# Editing an antibody Fv against RSH1

The target is putative GTP diphosphokinase RSH1, chloroplastic, from Pentapetalae, possibly a single domain of it.

Target sequence: MSSREFVDTITRDLLGSRVFVFTPGGEIKHLPKGATVIDYAYMIHTEIGNKMVAAKVNGNLVSPLHVLANAEVVEIITYNIVY

Starting Fv, numbered sequentially along each chain: VH: EVQLVESGGGLIQPGGSLRLSCAASGLNFEKNTYSWVRQAPGKGLEWVSVIFFLGNTGYADSVKGRFTISRDNSKNTLYLQMNSLRAEDTAVYYCARLNEYEQSWGQGTLVTVSS VL: DIQMTQSPSSLSASVGDRVTITCQASQDISKLLNWYQQKPGKAPKLLIYDASKLRTGVPSRFSGSGSGTDFTFTISSLQPEDIATYYCQQTIGLPGTFGQGTRLEIK

In silico complex, binder last:
């Protein structure tokens, strides 16, 4: 992906019907606007969604009902693994 | 203005089934997460079920296996199918959008489970 | 499930009084706690989220504090329209469990 394509994609997400978030490792993930941290966990994998015990957004614990906003850093915590 | 309106409550015998509906307006129905919350007469609030924006669901242990939350985005309507009803399911049932910052609640519909 | 215990179960106070209601969680819930007001025959109304954040349009006489397991809800100067039952709710878990409620009356 070119730098131009990357910038165009992020710009479209900021102006459109989607939201983008970061993994703790810096990977970018895209979701439809309105998605919660639970929706995000299940989008990663059904097993991650089923095993989720907590979520952190920008280092702070949040409700499972937390609606994601652009540029948030999202950690999904299962019993033995952080995603 | 967001409106949530419940219907389908009534008197039912133990072991019976009932489907509650919640008609929504004033919002983008399909891009929201919805819950059912109930309140037995003279008692406190009890969360019952949730359906998330992308379709996953959750249930309180007291109703798991007996109740099913669903929705029809084409009708802007949330449902709660209640099977194997028990006397302890008697309550006012509210549909709600339970955002951290902003919430919308219906007026409630009464379900009475009695012989 | 996380248990939420409110104190007191009921109280009477005079207009102008400072009213304090407490809520205790059975485990650490960070700041993930809501406070609701419910008037007879009406749906609950969210007043405070994340323990201390006042919802837009809620009068400033309402406040909340706390973190971890112990939380406090305060009305700085009680008004006649504040007659209601008040509930706390933890929001860290699914289900988000409620306290048993505190019924507030005017003397």

Every structure and binding outcome here is computed by a model, not measured.

## Step 1: Heavy-chain F52Y and N99E

Heavy-chain F52, in CDR-H2, rests against target T36, I38 and L65, while heavy-chain N99, in CDR-H3, grazes target V67. The model predicts improved binding for F52Y with N99E, and the pair enters the parent sequence, the best design so far.

Y52 keeps target I38 and L65 and trades T36 for Y42, while E99 only brushes L65. Heavy-chain T33 and L98 now meet target L65 and heavy-chain L54 reaches target P32, though light-chain T91 loses a backbone hydrogen bond to target S63. Fuller packing may explain the gain, but neither change can take sole credit.

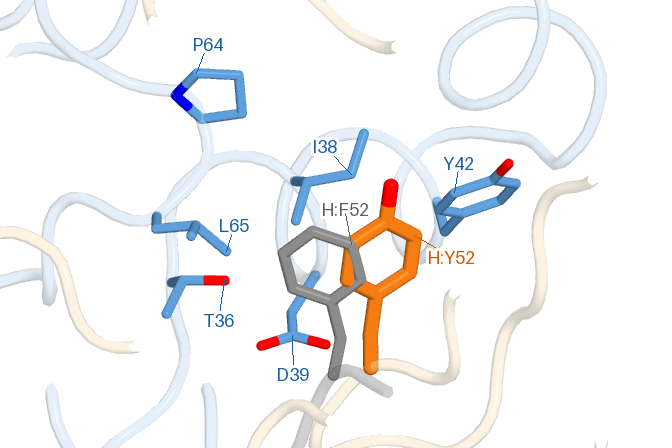
Heavy-chain F52Y, with the old side chain in gray, the new one in orange, and target residues including I38, Y42 and L65 in blue. Only one of the repeated predictions is pictured each time, with dashes for its possible hydrogen bonds; the text counts only contacts that most of the models share.

## Step 2: Heavy-chain F53H and light-chain T91I

Heavy-chain F53 lies across target P32, G34 and A35, and light-chain T91 skims target S63 and P64. In predicted binding, F53H with T91I is a large setback from the parent sequence.

The model cannot place this variant reliably, so its contacts are unknown. Histidine may cover the target loop less well, or isoleucine may crowd its neighbors.

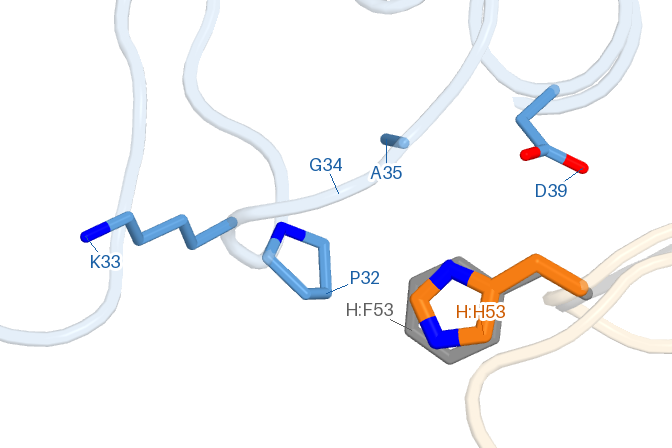
Heavy-chain F53H beside target P32, G34 and A35.

## Step 3: Heavy-chain Y52N and E100M

Heavy-chain Y52 contacts target I38, Y42 and L65, and heavy-chain E100 both leans on and hydrogen-bonds to target H66. With Y52N and E100M, the modelled interaction loses much of its strength.

No dependable binding geometry emerges. Asparagine lacks the broad ring and methionine lacks the carboxylate, and either loss could be responsible.

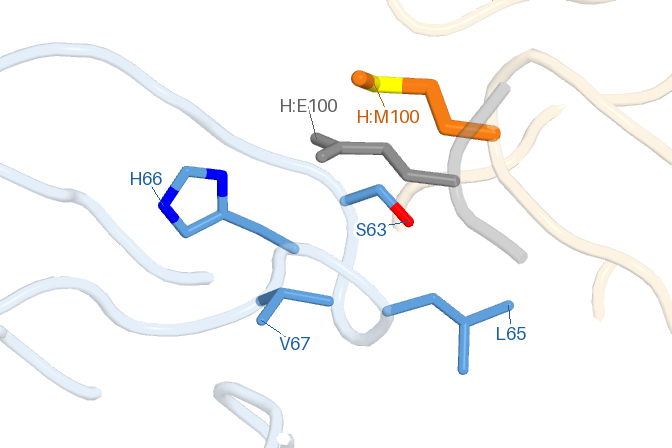
Heavy-chain E100M, laid onto the earlier design's pose, near target L65 and H66.

## Step 4: Heavy-chain T33V and Y52F

Heavy-chain T33, in CDR-H1, touches target L65, which heavy-chain Y52 also contacts along with I38 and Y42. For T33V with Y52F, the model predicts severely impaired binding.

The complex is too uncertain to read. Each change removes a hydroxyl, so at least one of those groups may matter. The starting design formed an interface with F52, which casts some suspicion on T33V or the combination.

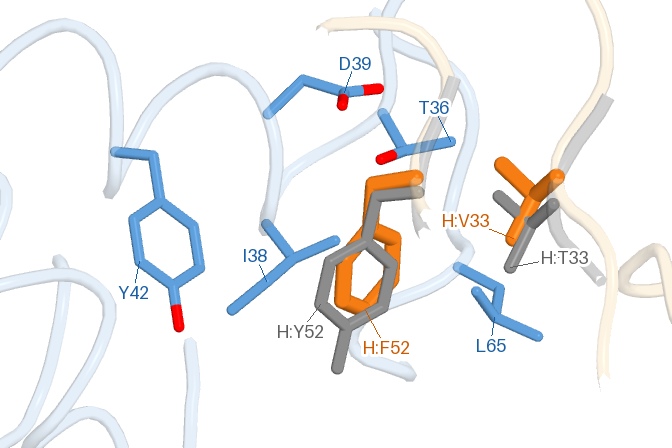
Heavy-chain Y52F and T33V with target I38, Y42 and L65.

## Step 5: Heavy-chain L54F and light-chain L32M

Heavy-chain L54 sits against target P32 and D39, with a backbone hydrogen bond to D39. Light-chain L32, in CDR-L1, meets target L61 and V62. In predicted binding, L54F with L32M falls far behind the parent sequence.

The model finds no convincing placement. Both replacements are hydrophobic, so the trouble may be shape: a bulky ring or a flexible, unbranched chain in a space that fits leucine.

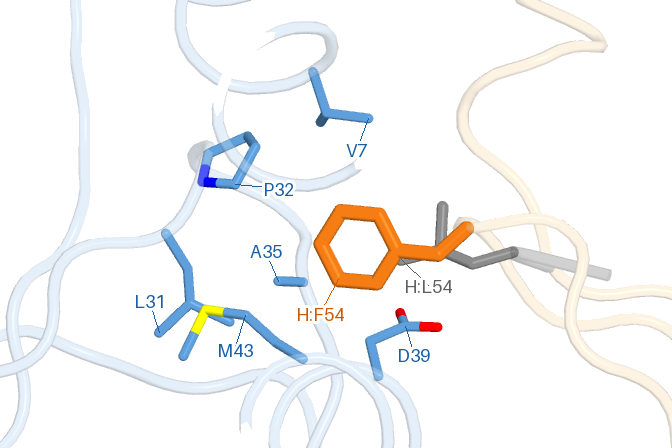
Heavy-chain L54F among target L31, P32, D39 and M43.

## Step 6: Heavy-chain L54K and light-chain S30F

L54K puts a charge on the heavy-chain residue touching target P32 and D39, while S30F enlarges a light-chain residue touching target L61. The variant's computed interaction is far weaker than that of the parent sequence.

Lysine could in principle pair with target D39, but there is no trustworthy structure to support that. Burying its charge may be costly, or the phenylalanine may not fit.

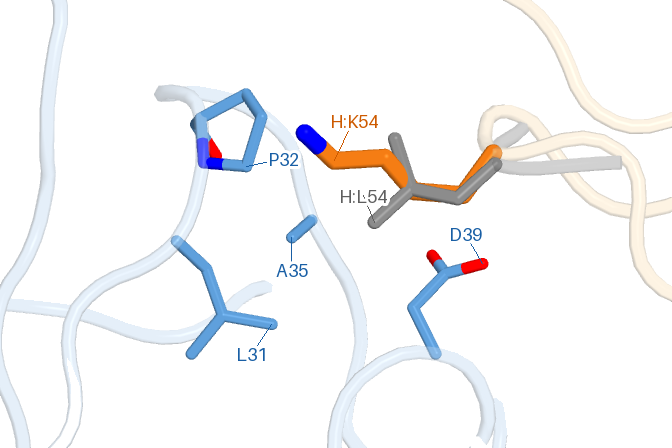
Heavy-chain L54K, laid onto the earlier design's pose, near target P32 and D39.

## Step 7: Heavy-chain L98I

Heavy-chain L98, in CDR-H3, presses against target L65. The model predicts impaired binding for L98I.

I98 still meets target L65, so the contacts do not explain the drop. Isoleucine branches closer to the backbone, which may suit this loop less well.

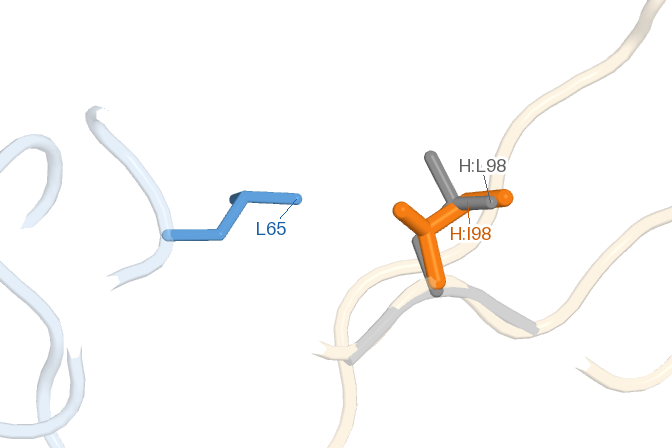
Heavy-chain L98I next to target L65.

## Step 8: Heavy-chain L54A and N56E

Heavy-chain L54 covers target P32 and D39, and heavy-chain N56 lies against target Y42. In predicted binding, L54A with N56E is a long way backward from the parent sequence.

The variant's position on the target is unresolved. Alanine gives up most of leucine's packing surface, and glutamate may bring negative charge too near target D39.

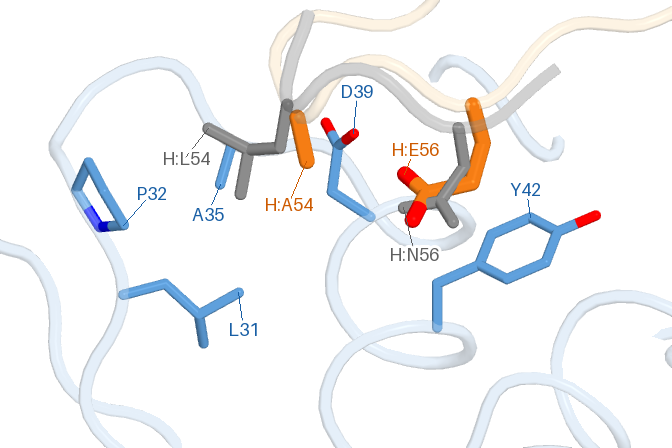
Heavy-chain L54A and N56E with target P32, D39 and Y42.

## Step 9: Heavy-chain F53D and light-chain L32E

Heavy-chain F53 contacts target P32, G34 and A35, and light-chain L32 contacts target L61 and V62. With F53D and L32E, the modelled interaction weakens sharply.

No reliable complex is predicted. Both changes put carboxylates against largely nonpolar surfaces, which probably offer little to replace the water those charges would shed.

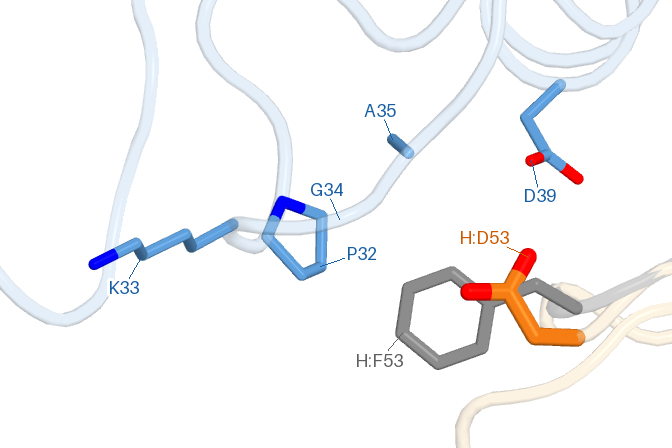
Heavy-chain F53D, laid onto the earlier design's pose, beside target P32, G34 and A35.

## Step 10: Heavy-chain T57I and light-chain L94P

Heavy-chain T57 just reaches target Y42, while light-chain L94, in CDR-L3, rests on target I38 and P64. The model predicts improved binding for T57I with L94P, and both join the parent sequence.

I57 lightly touches target Y42 and N50, and P94 nestles against target M52 and P64. Heavy-chain F53 also gains contact with target D39, and heavy-chain E100 with target L65. Proline may stiffen its loop while offering a compact nonpolar surface, though its effect cannot be separated from that of T57I.

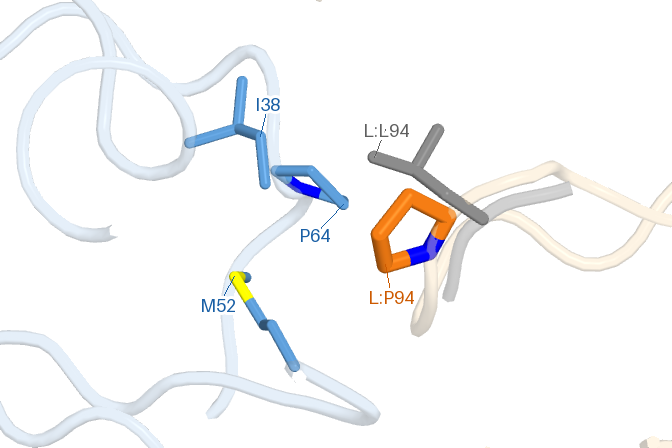
Light-chain L94P with target I38, M52 and P64.

## Step 11: Heavy-chain Y52L

Heavy-chain Y52 spans I38 and Y42 on a target helix and L65 on a target loop. In predicted binding, Y52L is a major loss relative to the parent sequence.

This change alone leaves the model without a credible arrangement. Hydrophobicity seems insufficient here, and a flat aromatic ring is probably needed to bridge helix and loop.

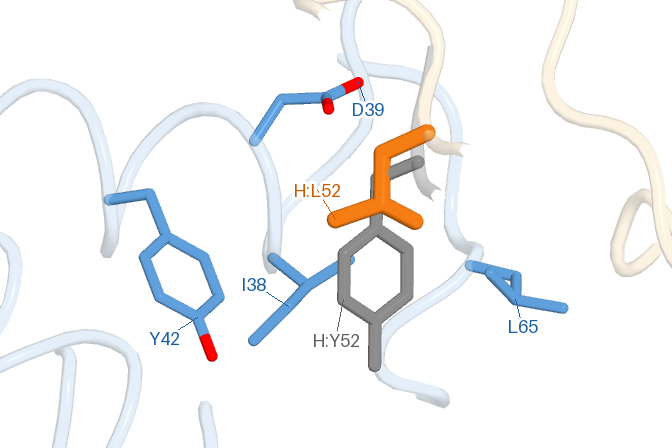
Heavy-chain Y52L facing target I38, Y42 and L65.

## Step 12: Heavy-chain N56G

Heavy-chain N56 leans on target Y42, and N56G removes its side chain. The computed interaction gains strength, so G56 becomes part of the parent sequence.

G56 hardly contacts target Y42, but the backbone of heavy-chain I57 now hydrogen-bonds to that tyrosine. Glycine's flexibility may let the loop settle into this bond. The gain comes even though heavy-chain F53 loses contact with target D39 and heavy-chain E100 loses its hydrogen bond to target H66.

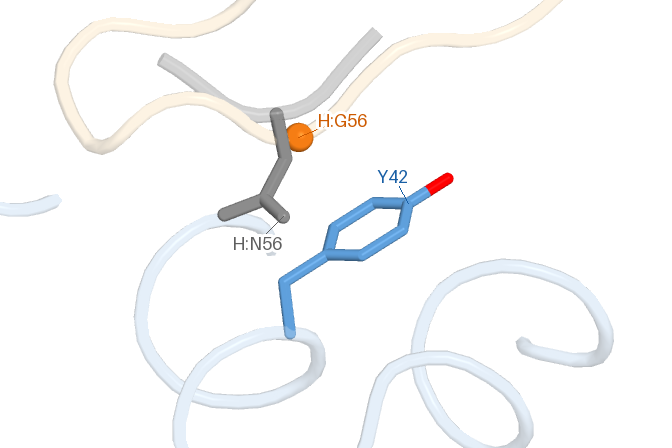
Heavy-chain N56G beside target Y42.

## Step 13: Light-chain S30N

Light-chain S30 now makes only glancing contact with target L61. The model predicts essentially unaltered binding for S30N, and the parent sequence keeps serine.

N30 lies more fully against target L61, but a polar amide probably gains little from touching a leucine.

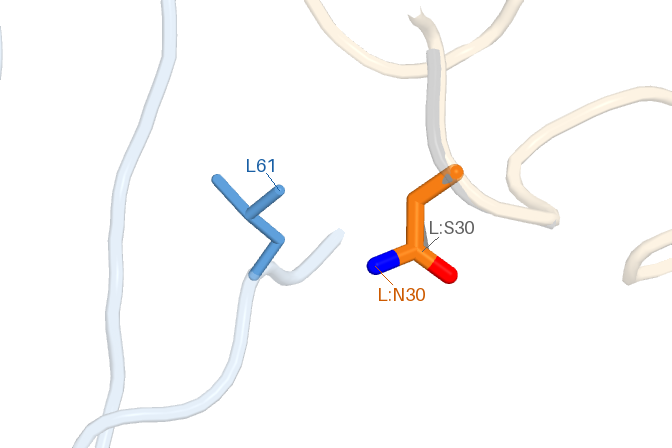
Light-chain S30N next to target L61.

## Step 14: Heavy-chain F53K

Heavy-chain F53 covers target P32, G34 and A35. In predicted binding, F53K is neither a clear gain nor a clear loss, so phenylalanine stays.

K53 hydrogen-bonds to the backbone of target G34, touches T36 and bonds through its own backbone to D39. Light-chain S30 also closes in on target L61. The polar contacts plausibly compensate for the lost ring.

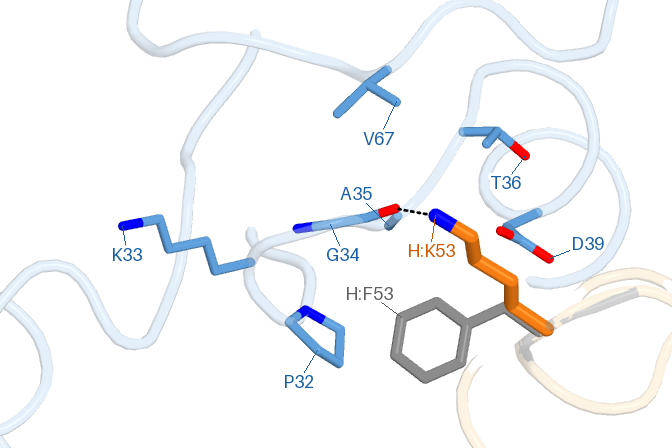
Heavy-chain F53K with target G34, T36 and D39.

## Step 15: Light-chain I92Y

Light-chain I92, in CDR-L3, sits against target A54 and L61. The modelled interaction of the I92Y variant loses strength, and the change is dropped.

Y92 keeps both partners, and heavy-chain E100 picks up target S63. However, heavy-chain I57 loses its bond to target Y42, and light-chain P94 its packing against target M52. The larger ring may nudge the whole Fv out of position.

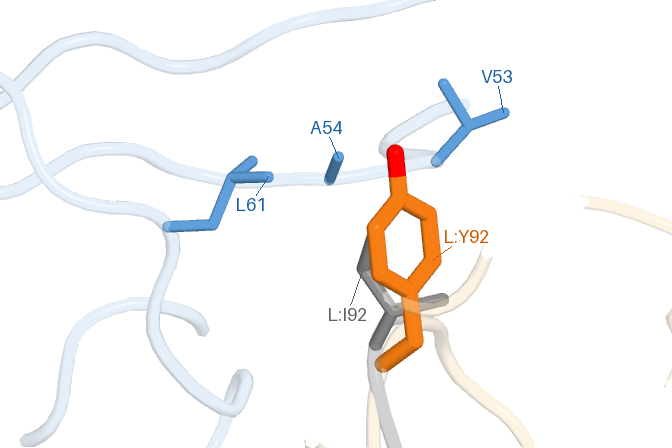
Light-chain I92Y near target V53, A54 and L61.

## What this target wants from a binder

The best design comes from step 12 and is predicted to bind far better than the start, with a confidently modelled interface. It carries heavy-chain F52Y, N56G, T57I and N99E, plus light-chain L94P.

Final sequence: VH: EVQLVESGGGLIQPGGSLRLSCAASGLNFEKNTYSWVRQAPGKGLEWVSVIYFLGGIGYADSVKGRFTISRDNSKNTLYLQMNSLRAEDTAVYYCARLEEYEQSWGQGTLVTVSS VL: DIQMTQSPSSLSASVGDRVTITCQASQDISKLLNWYQQKPGKAPKLLIYDASKLRTGVPSRFSGSGSGTDFTFTISSLQPEDIATYYCQQTIGPPGTFGQGTRLEIK

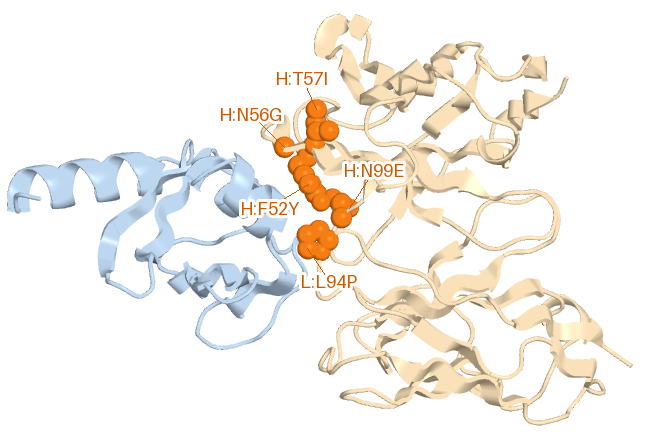
The whole final complex, with the target in pale blue, the binder in pale orange and side chains that differ from the start as orange spheres.

The predictions favor an aromatic residue at heavy-chain 52, tyrosine in the best design, bridging target I38, Y42 and L65. They also favor glycine at heavy-chain 56, with the backbones of heavy-chain L54 and I57 bonding to target D39 and Y42. Heavy-chain 53 accepts either phenylalanine's packing or lysine's hydrogen bonds.

Along the target loop from L61 to H66, the favored contacts are mostly compact and nonpolar: light-chain L32 and I92 at target L61, and light-chain P94 at target P64 and nearby M52. Heavy-chain T33 and E100 flank target L65, and leucine is preferred to isoleucine at heavy-chain 98.

The predictions argue against leucine at heavy-chain 52 and tyrosine at light-chain 92. Replacing heavy-chain L54 or light-chain L32, or setting acidic side chains against nonpolar patches, also looks risky, although that evidence comes only from paired changes.